How does a small protein grip a surface where greasy side chains sit among acids, arginines and histidines? It has to cover the nonpolar patches without stranding the polar groups between them. That is the problem posed by this largely helical site on a GST C-terminal domain-containing protein from Paracoccaceae, and the binder here is a nanobody.

The target sequence: MDARINFVLTELEAPLWMAARHSFVLPEDRRHPEIKPWLKDDFRDAGQRFTRLLDGAQFLAGDTFTIADIVAGHTIGWSIVAKFDPSDELKAYLRNLSDRPAWQRARAD

The starting nanobody: QVQLVESGGGLVQPRGSLRLSCAASGFTSDIYHMSWYRQAPGKEREMVSTIRILSGSTNYSDSVKGRFTISRDNAKNTVYLHMNSLKPEDTAVYYCNAIGMLGSPWGQGTQVTVSS

Computed backbone of the complex, before any changes:
Amino acid sequence: MDARINFVLTELEAPLWMAARHSFVLPEDRRHPEIKPWLKDDFRDAGQRFTRLLDGAQFLAGDTFTIADIVAGHTIGWSIVAKFDPSDELKAYLRNLSDRPAWQRARAD
Amino acid sequence: QVQLVESGGGLVQPRGSLRLSCAASGFTSDIYHMSWYRQAPGKEREMVSTIRILSGSTNYSDSVKGRFTISRDNAKNTVYLHMNSLKPEDTAVYYCNAIGMLGSPWGQGTQVTVSS
Repeated sequence: MDARINFVLTELEAPLWMAARHSFVLPEDRRHPEIKPWLKDDFRDAGQRFTRLLDGAQFLAGDTFTIADIVAGHTIGWSIVAKFDPSDELKAYLRNLSDRPAWQRARAD
Repeated sequence: QVQLVESGGGLVQPRGSLRLSCAASGFTSDIYHMSWYRQAPGKEREMVSTIRILSGSTNYSDSVKGRFTISRDNAKNTVYLHMNSLKPEDTAVYYCNAIGMLGSPWGQGTQVTVSS
């Protein structure tokens, strides 16, 4: 996986993990649940970098659907459930993935 | 674990300036955000500012926007709070907080007093 792709996906996922850790995973005396608004800002910034990396292509590796798109699609879907309000560009990318048989097979598991 | 040490508090006149420092040590690679909070006598602790350590992205409470700036020194695991145009209502104990996957430790606090 391209190091640039891996870095962007890690930065997109990190605020979601941080929100989960501080909302219900960590022992209560180690939590800081009031940080979620700033985690949403972090997610938005990472989403802008993701959109620039994609640069209008259908997939992160260009013309080919790969494991990177499965990871990205999962992360964007997670952001919706977590109420992080992903951008229209991220939602459009996820919609395009959702029409693919390979994506549908990965979800059926 | 992460340890945090604040410094730079003191007595200052209205419209004056101060710079607070928070040095992190220990397992500093866990740190995702560093933040400043403050607590005035008889009031609840409130957020002042936060910085995302890797990107440098910042956020501020409305009460300090345009007057306070958070910054970081990449090499020293240290964040600063540059406080300008200080007002008596900025008088408080200022606390540093780090947020990471393992928890949210706090420093001991540093007193800032703006004379009325």

All structures are computed, and each change in binding reflects how a model scores the interface, not a measurement. Numbering runs sequentially along each chain, with no antibody scheme. Each variant is built on, and compared with, the best design so far, called the parent.

## Aspartate in CDR3

What happens with S to D at position 104? The serine packs and hydrogen-bonds with target H32, and its backbone pairs with that of target R30. Predicted affinity falls sharply. The model cannot place the variant reliably, but a carboxylate may be hard to accommodate so close to this loop.

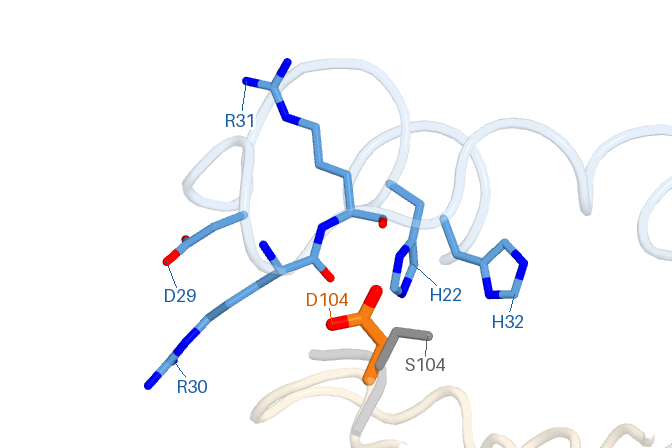
S to D at 104, laid onto the parent's pose near target R30 and H32, with the old side chain gray, the new one orange and target residues blue. These views use one predicted model apiece and draw its polar contacts as dashes; only those that persist from model to model count as bonds in the text.

## Glutamine in CDR1

Can Y to Q at position 32 work? The tyrosine lies against target M18, L39 and D42 and hydrogen-bonds to D42. The variant is predicted to bind far more weakly. Its pose is uncertain; glutamine can hydrogen-bond, but probably misses the ring's broad nonpolar face.

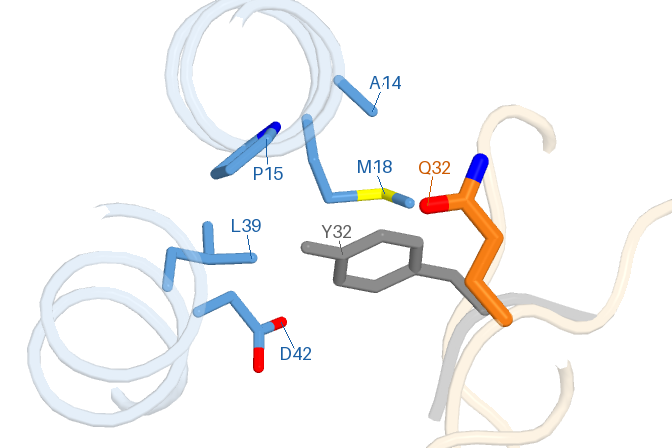
Y to Q at 32, with target M18, L39 and D42.

## A ring at 99

Is there room for I to Y at position 99, where isoleucine nestles among target M18, H22, H32 and I35? Predicted binding is much weaker. No dependable pose emerges, and a long, rigid ring may simply overfill the space.

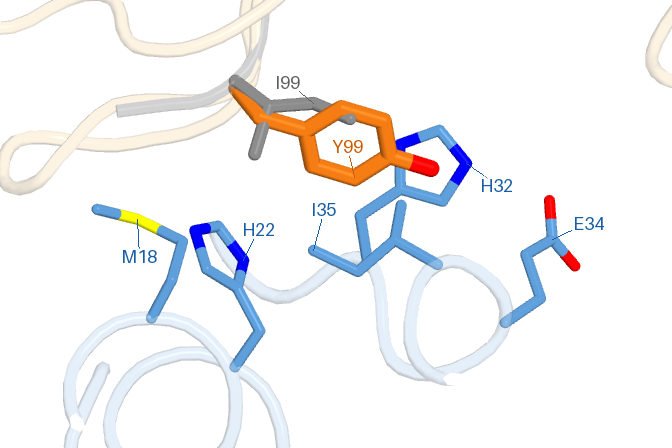
I to Y at 99, laid onto the parent's pose among target M18, H22, H32 and I35.

## Threonine at 32

What about Y to T at position 32, the tyrosine touching target M18, L39 and D42? This variant is far inferior by the score. The model is unsure where it sits, and threonine is presumably too short to span those residues.

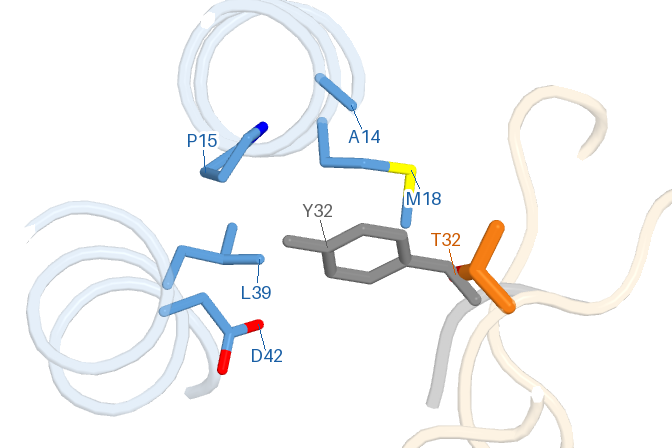
Y to T at 32, with target M18, L39 and D42.

## Across CDR1 and CDR3

How do Y to F at position 32, N to T at 97 and L to F at 102 combine? The tyrosine hydrogen-bonds to target D42, the asparagine to H32, and the leucine's backbone to R30. Together they are predicted to diminish binding. The first two replacements put hydrogen bonds at risk, but the pose is unreliable and none can be singled out.

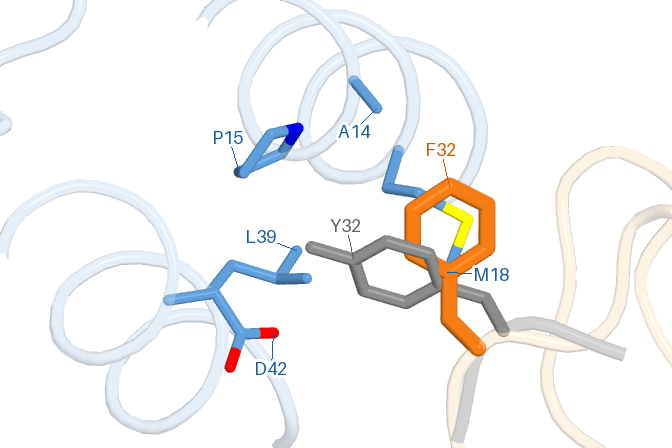
Y to F at 32, with target M18, L39 and D42.

## Leucine at 33

Does H to L at position 33 suit a spot where histidine hydrogen-bonds to target D42? Predicted affinity falls. The geometry is unresolved, though leucine has no donor to offer that acid.

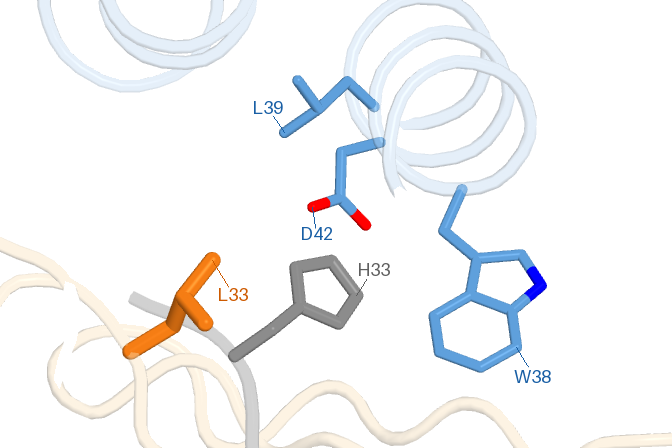
H to L at 33, with target W38, L39 and D42.

## Arginine at 32

Could Y to R at position 32 serve, given that tyrosine contacts target D42 as well as M18 and L39? The variant is predicted to bind much more weakly, with no trustworthy pose. An opposite charge for D42 apparently cannot substitute for the ring, so the starting design remains the parent.

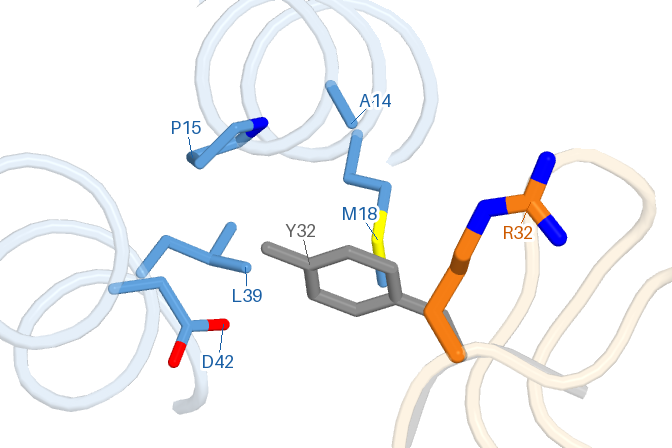
Y to R at 32, with target M18, L39 and D42.

## Reworking CDR2

What follows from R to L at position 52, L to H at 54 and N to W at 59? The arginine forms a salt bridge with target E11, the leucine grazes E11, and the asparagine hydrogen-bonds to D41. Predicted binding is far weaker. The model finds no convincing arrangement; removing polar partners from these acids is a plausible cause, though the replacements cannot be separated.

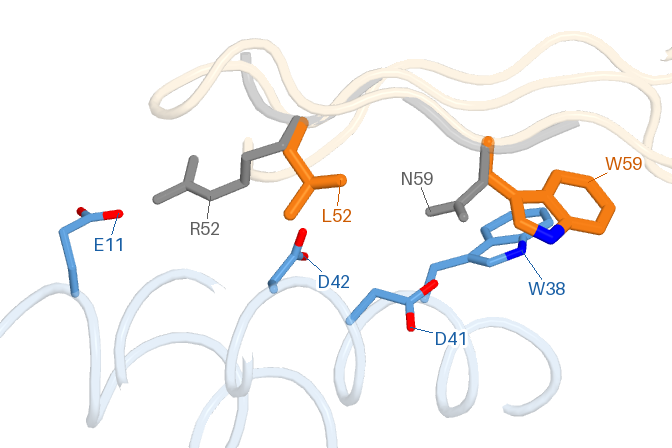
R to L at 52 and N to W at 59, laid onto the parent's pose with target E11, W38, D41 and D42.

## Arginine at 100

What does G to R at position 100 do, where glycine's backbone hydrogen-bonds to target H22? It is predicted to boost binding, and this variant becomes the parent.

The backbone bond persists, and the new side chain gains no steady contact. Elsewhere, binder M47 and T50 pick up packing on target I35, M47 also reaches E34, and binder S104 loses its hydrogen bonds. The contacts offer no clear explanation, though replacing glycine may restrain the loop.

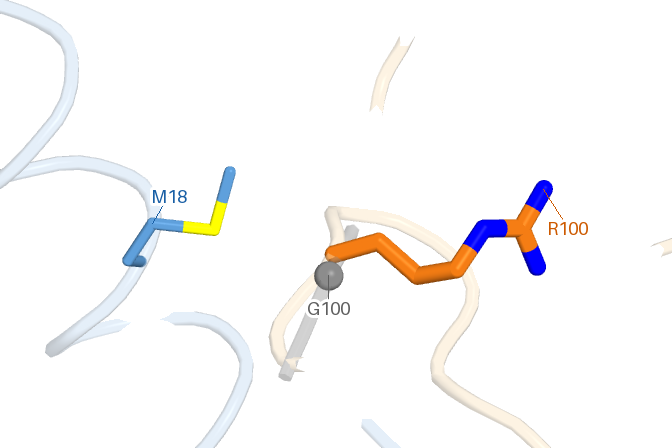
G to R at 100, with target M18.

## Position 104 in a new setting

How does S to D at position 104 fare now that the serine only brushes target R30? Predicted affinity drops steeply, and the pose is again uncertain. The trouble thus seems to lie more with adding aspartate than with losing serine's bonds.

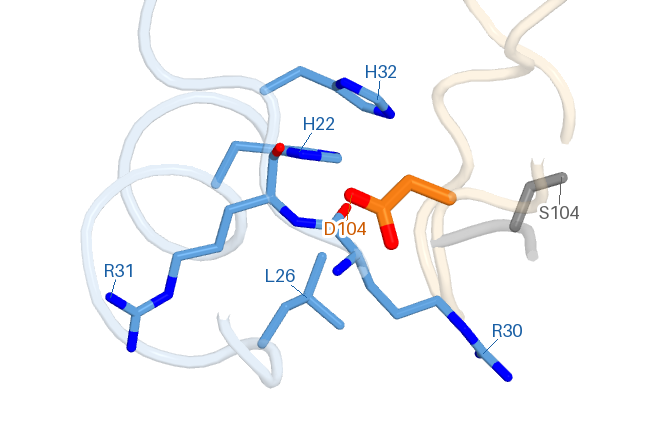
S to D at 104, laid onto the parent's pose near target R30 and H32.

## Arginine at 54

Does L to R at position 54 matter, when the leucine makes no consistent target contact? Predicted binding is essentially unchanged, so the parent stays. The arginine rests on target F7 and forms a salt bridge with E11, perhaps adding little because binder R52 already pairs with that acid.

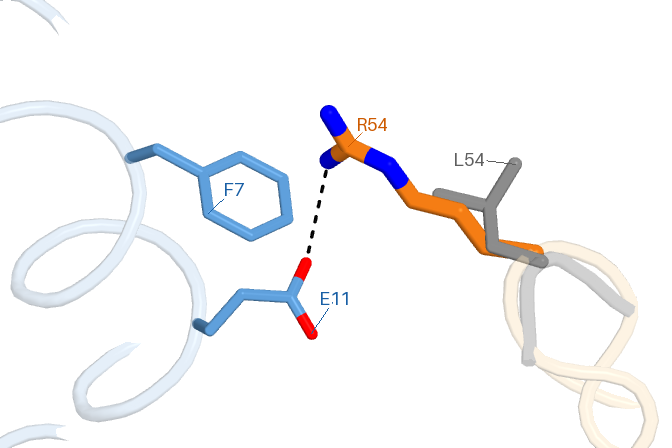
L to R at 54, with target F7 and E11.

## Lysines and a tryptophan

What comes of S to K at position 57, N to K at 59 and L to W at 102? The serine skims target D45, the asparagine packs on W38, and the leucine lightly touches R21, L26 and R30. The variant is predicted to bind more weakly.

Binder K57 and K59 form salt bridges with target D45 and D41, and W102 makes a backbone bond to R30. However, binder Y32 loses packing on target D42, Y37 its bond to E34, and M101 its packing on W17. Those losses may outweigh the new ion pairs.

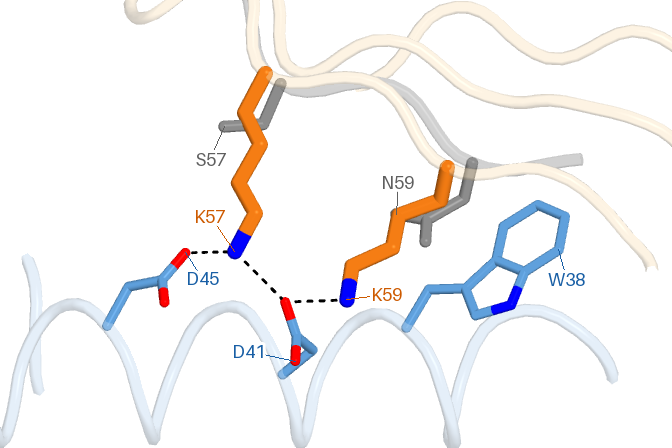
N to K at 59 and S to K at 57, with target W38, D41 and D45.

## Arginines and an aspartate

And L to R at position 54, N to R at 59 and L to D at 102? In the parent, L54 has no steady partner, N59 lies on target W38, and L102 grazes target R21, L26 and R30. Predicted affinity rises, and all three replacements are carried forward.

Binder R54 packs along target F7, T10 and E11, pairing with E11. R59 forms salt bridges with target D41, D42 and D45, while D102 pairs with R21 and bonds to R30 through its backbone. Binder S35 and Y37 also settle against target W38, and S104 regains its bond to H32. Matching charges at both ends of the site probably helps. R54 alone made no difference, but the gain cannot be assigned to any one replacement.

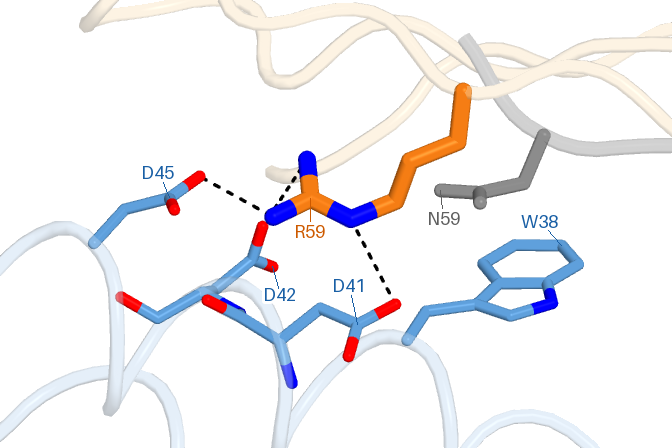
N to R at 59, with target W38, D41, D42 and D45.

## A ring at 50

How does T to F at position 50 fit, where threonine packs on target W38? The variant is inferior by the score. Phenylalanine still touches W38, but binder S35 and Y37 lose it, and H33 loses packing on target D42. The larger ring likely displaces its neighbours.

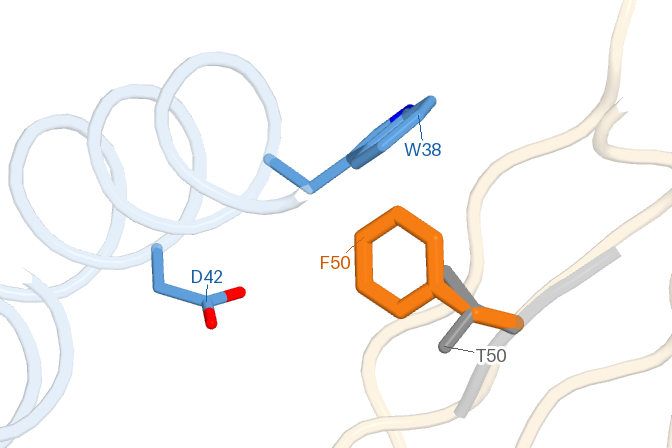
T to F at 50, with target W38 and D42.

## Asparagine at 35

What changes with S to N at position 35, another residue lying against target W38? Predicted affinity holds about level, and the serine stays. Asparagine merely grazes target H32 and I35, and some packing elsewhere slips, including binder Y37 on W38. The site seems to tolerate this modest enlargement.

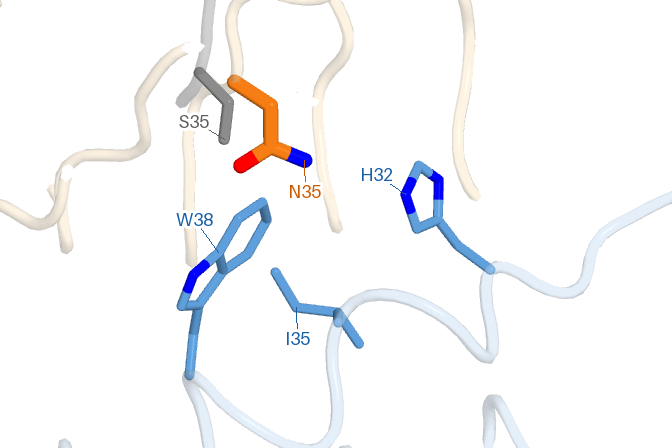
S to N at 35, with target H32, I35 and W38.

## A methyl at 55

Does S to T at position 55 register, when serine makes only glancing contact with target E11 and R49? Predicted binding is stronger, making this the new parent. Threonine packs on E11, although binder H33 loses packing on target D42. The added methyl plausibly fills a small gap while keeping the hydroxyl.

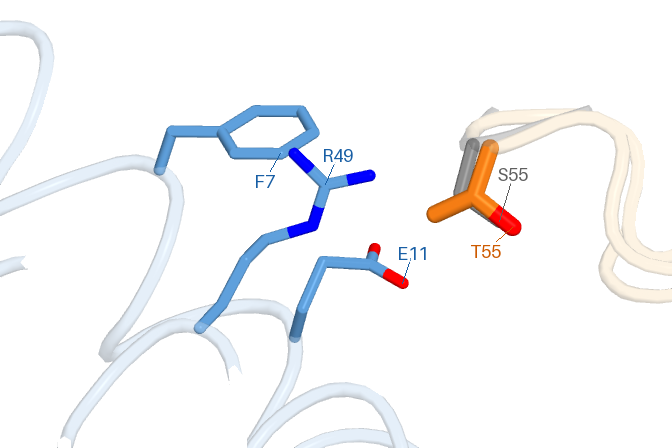
S to T at 55, with target F7, E11 and R49.

## Threonine at 52

With binder R54 also pairing with target E11, what does R to T at position 52 do to a design that has both salt bridges? It is predicted to diminish binding. Threonine packs and hydrogen-bonds with target D42 instead, while binder Y37 and M101 lose their packing on W38 and W17. R54 apparently cannot cover for R52.

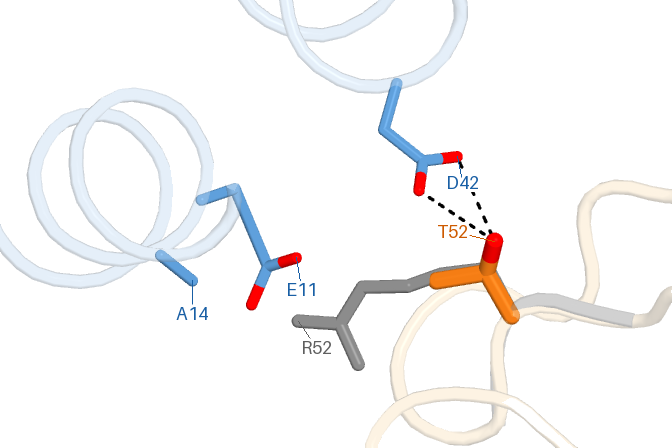
R to T at 52, with target E11, A14 and D42.

## Phenylalanine at 32

What does Y to F at position 32 do alone? The tyrosine now touches target A14, M18, L39 and D42, hydrogen-bonding to D42. Predicted affinity falls. Phenylalanine keeps the nonpolar contacts and adds target P15, but loses D42, and binder T55 slips off E11. With the earlier variants, this suggests that both ring and hydroxyl count.

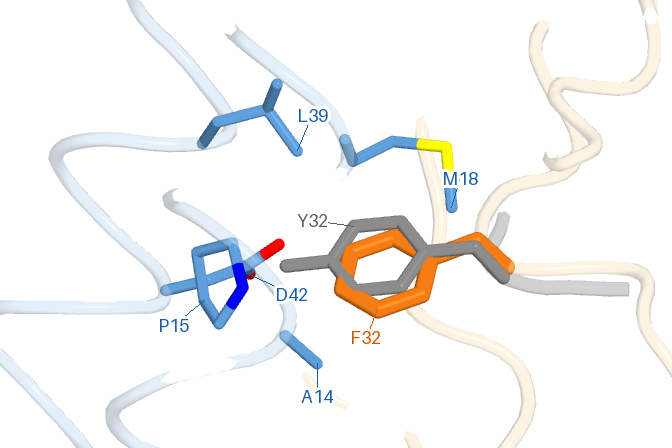
Y to F at 32, with target A14, P15, M18, L39 and D42.

## What this target wants

The best design carries R54, T55, R59, R100 and D102. It is predicted to bind far more tightly than the start, with a confidently modelled interface.

Its sequence: QVQLVESGGGLVQPRGSLRLSCAASGFTSDIYHMSWYRQAPGKEREMVSTIRIRTGSTRYSDSVKGRFTISRDNAKNTVYLHMNSLKPEDTAVYYCNAIRMDGSPWGQGTQVTVSS

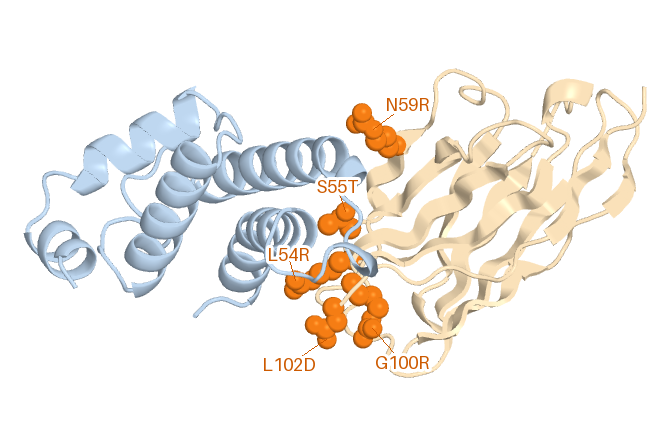
The final complex, with the target pale blue, the binder pale orange and side chains that differ from the start as orange spheres.

The predictions favor keeping the core intact: binder Y32 spanning target M18, L39 and D42, H33 bonding to D42, and compact I99 among H22, H32, I35 and W38. Small side chains at binder 35 and 50 let target W38 sit against Y37 and M47. Binder M101, never varied, covers target W17, M18 and R21, while N97, S104 and W106 surround target H32.

Around that core, they favor arginine at binder 52 and threonine at 55 facing target E11, and arginine at 100 for reasons that remain unclear. As a set, they also favor arginines at 54 and 59 facing the target's acids and aspartate at 102 facing R21.

They disfavor rings at binder 50 and 99, aspartate at 104, leucine at 33 and every tested substitute for Y32. A new salt bridge alone does not ensure stronger predicted binding, especially when existing contacts slip.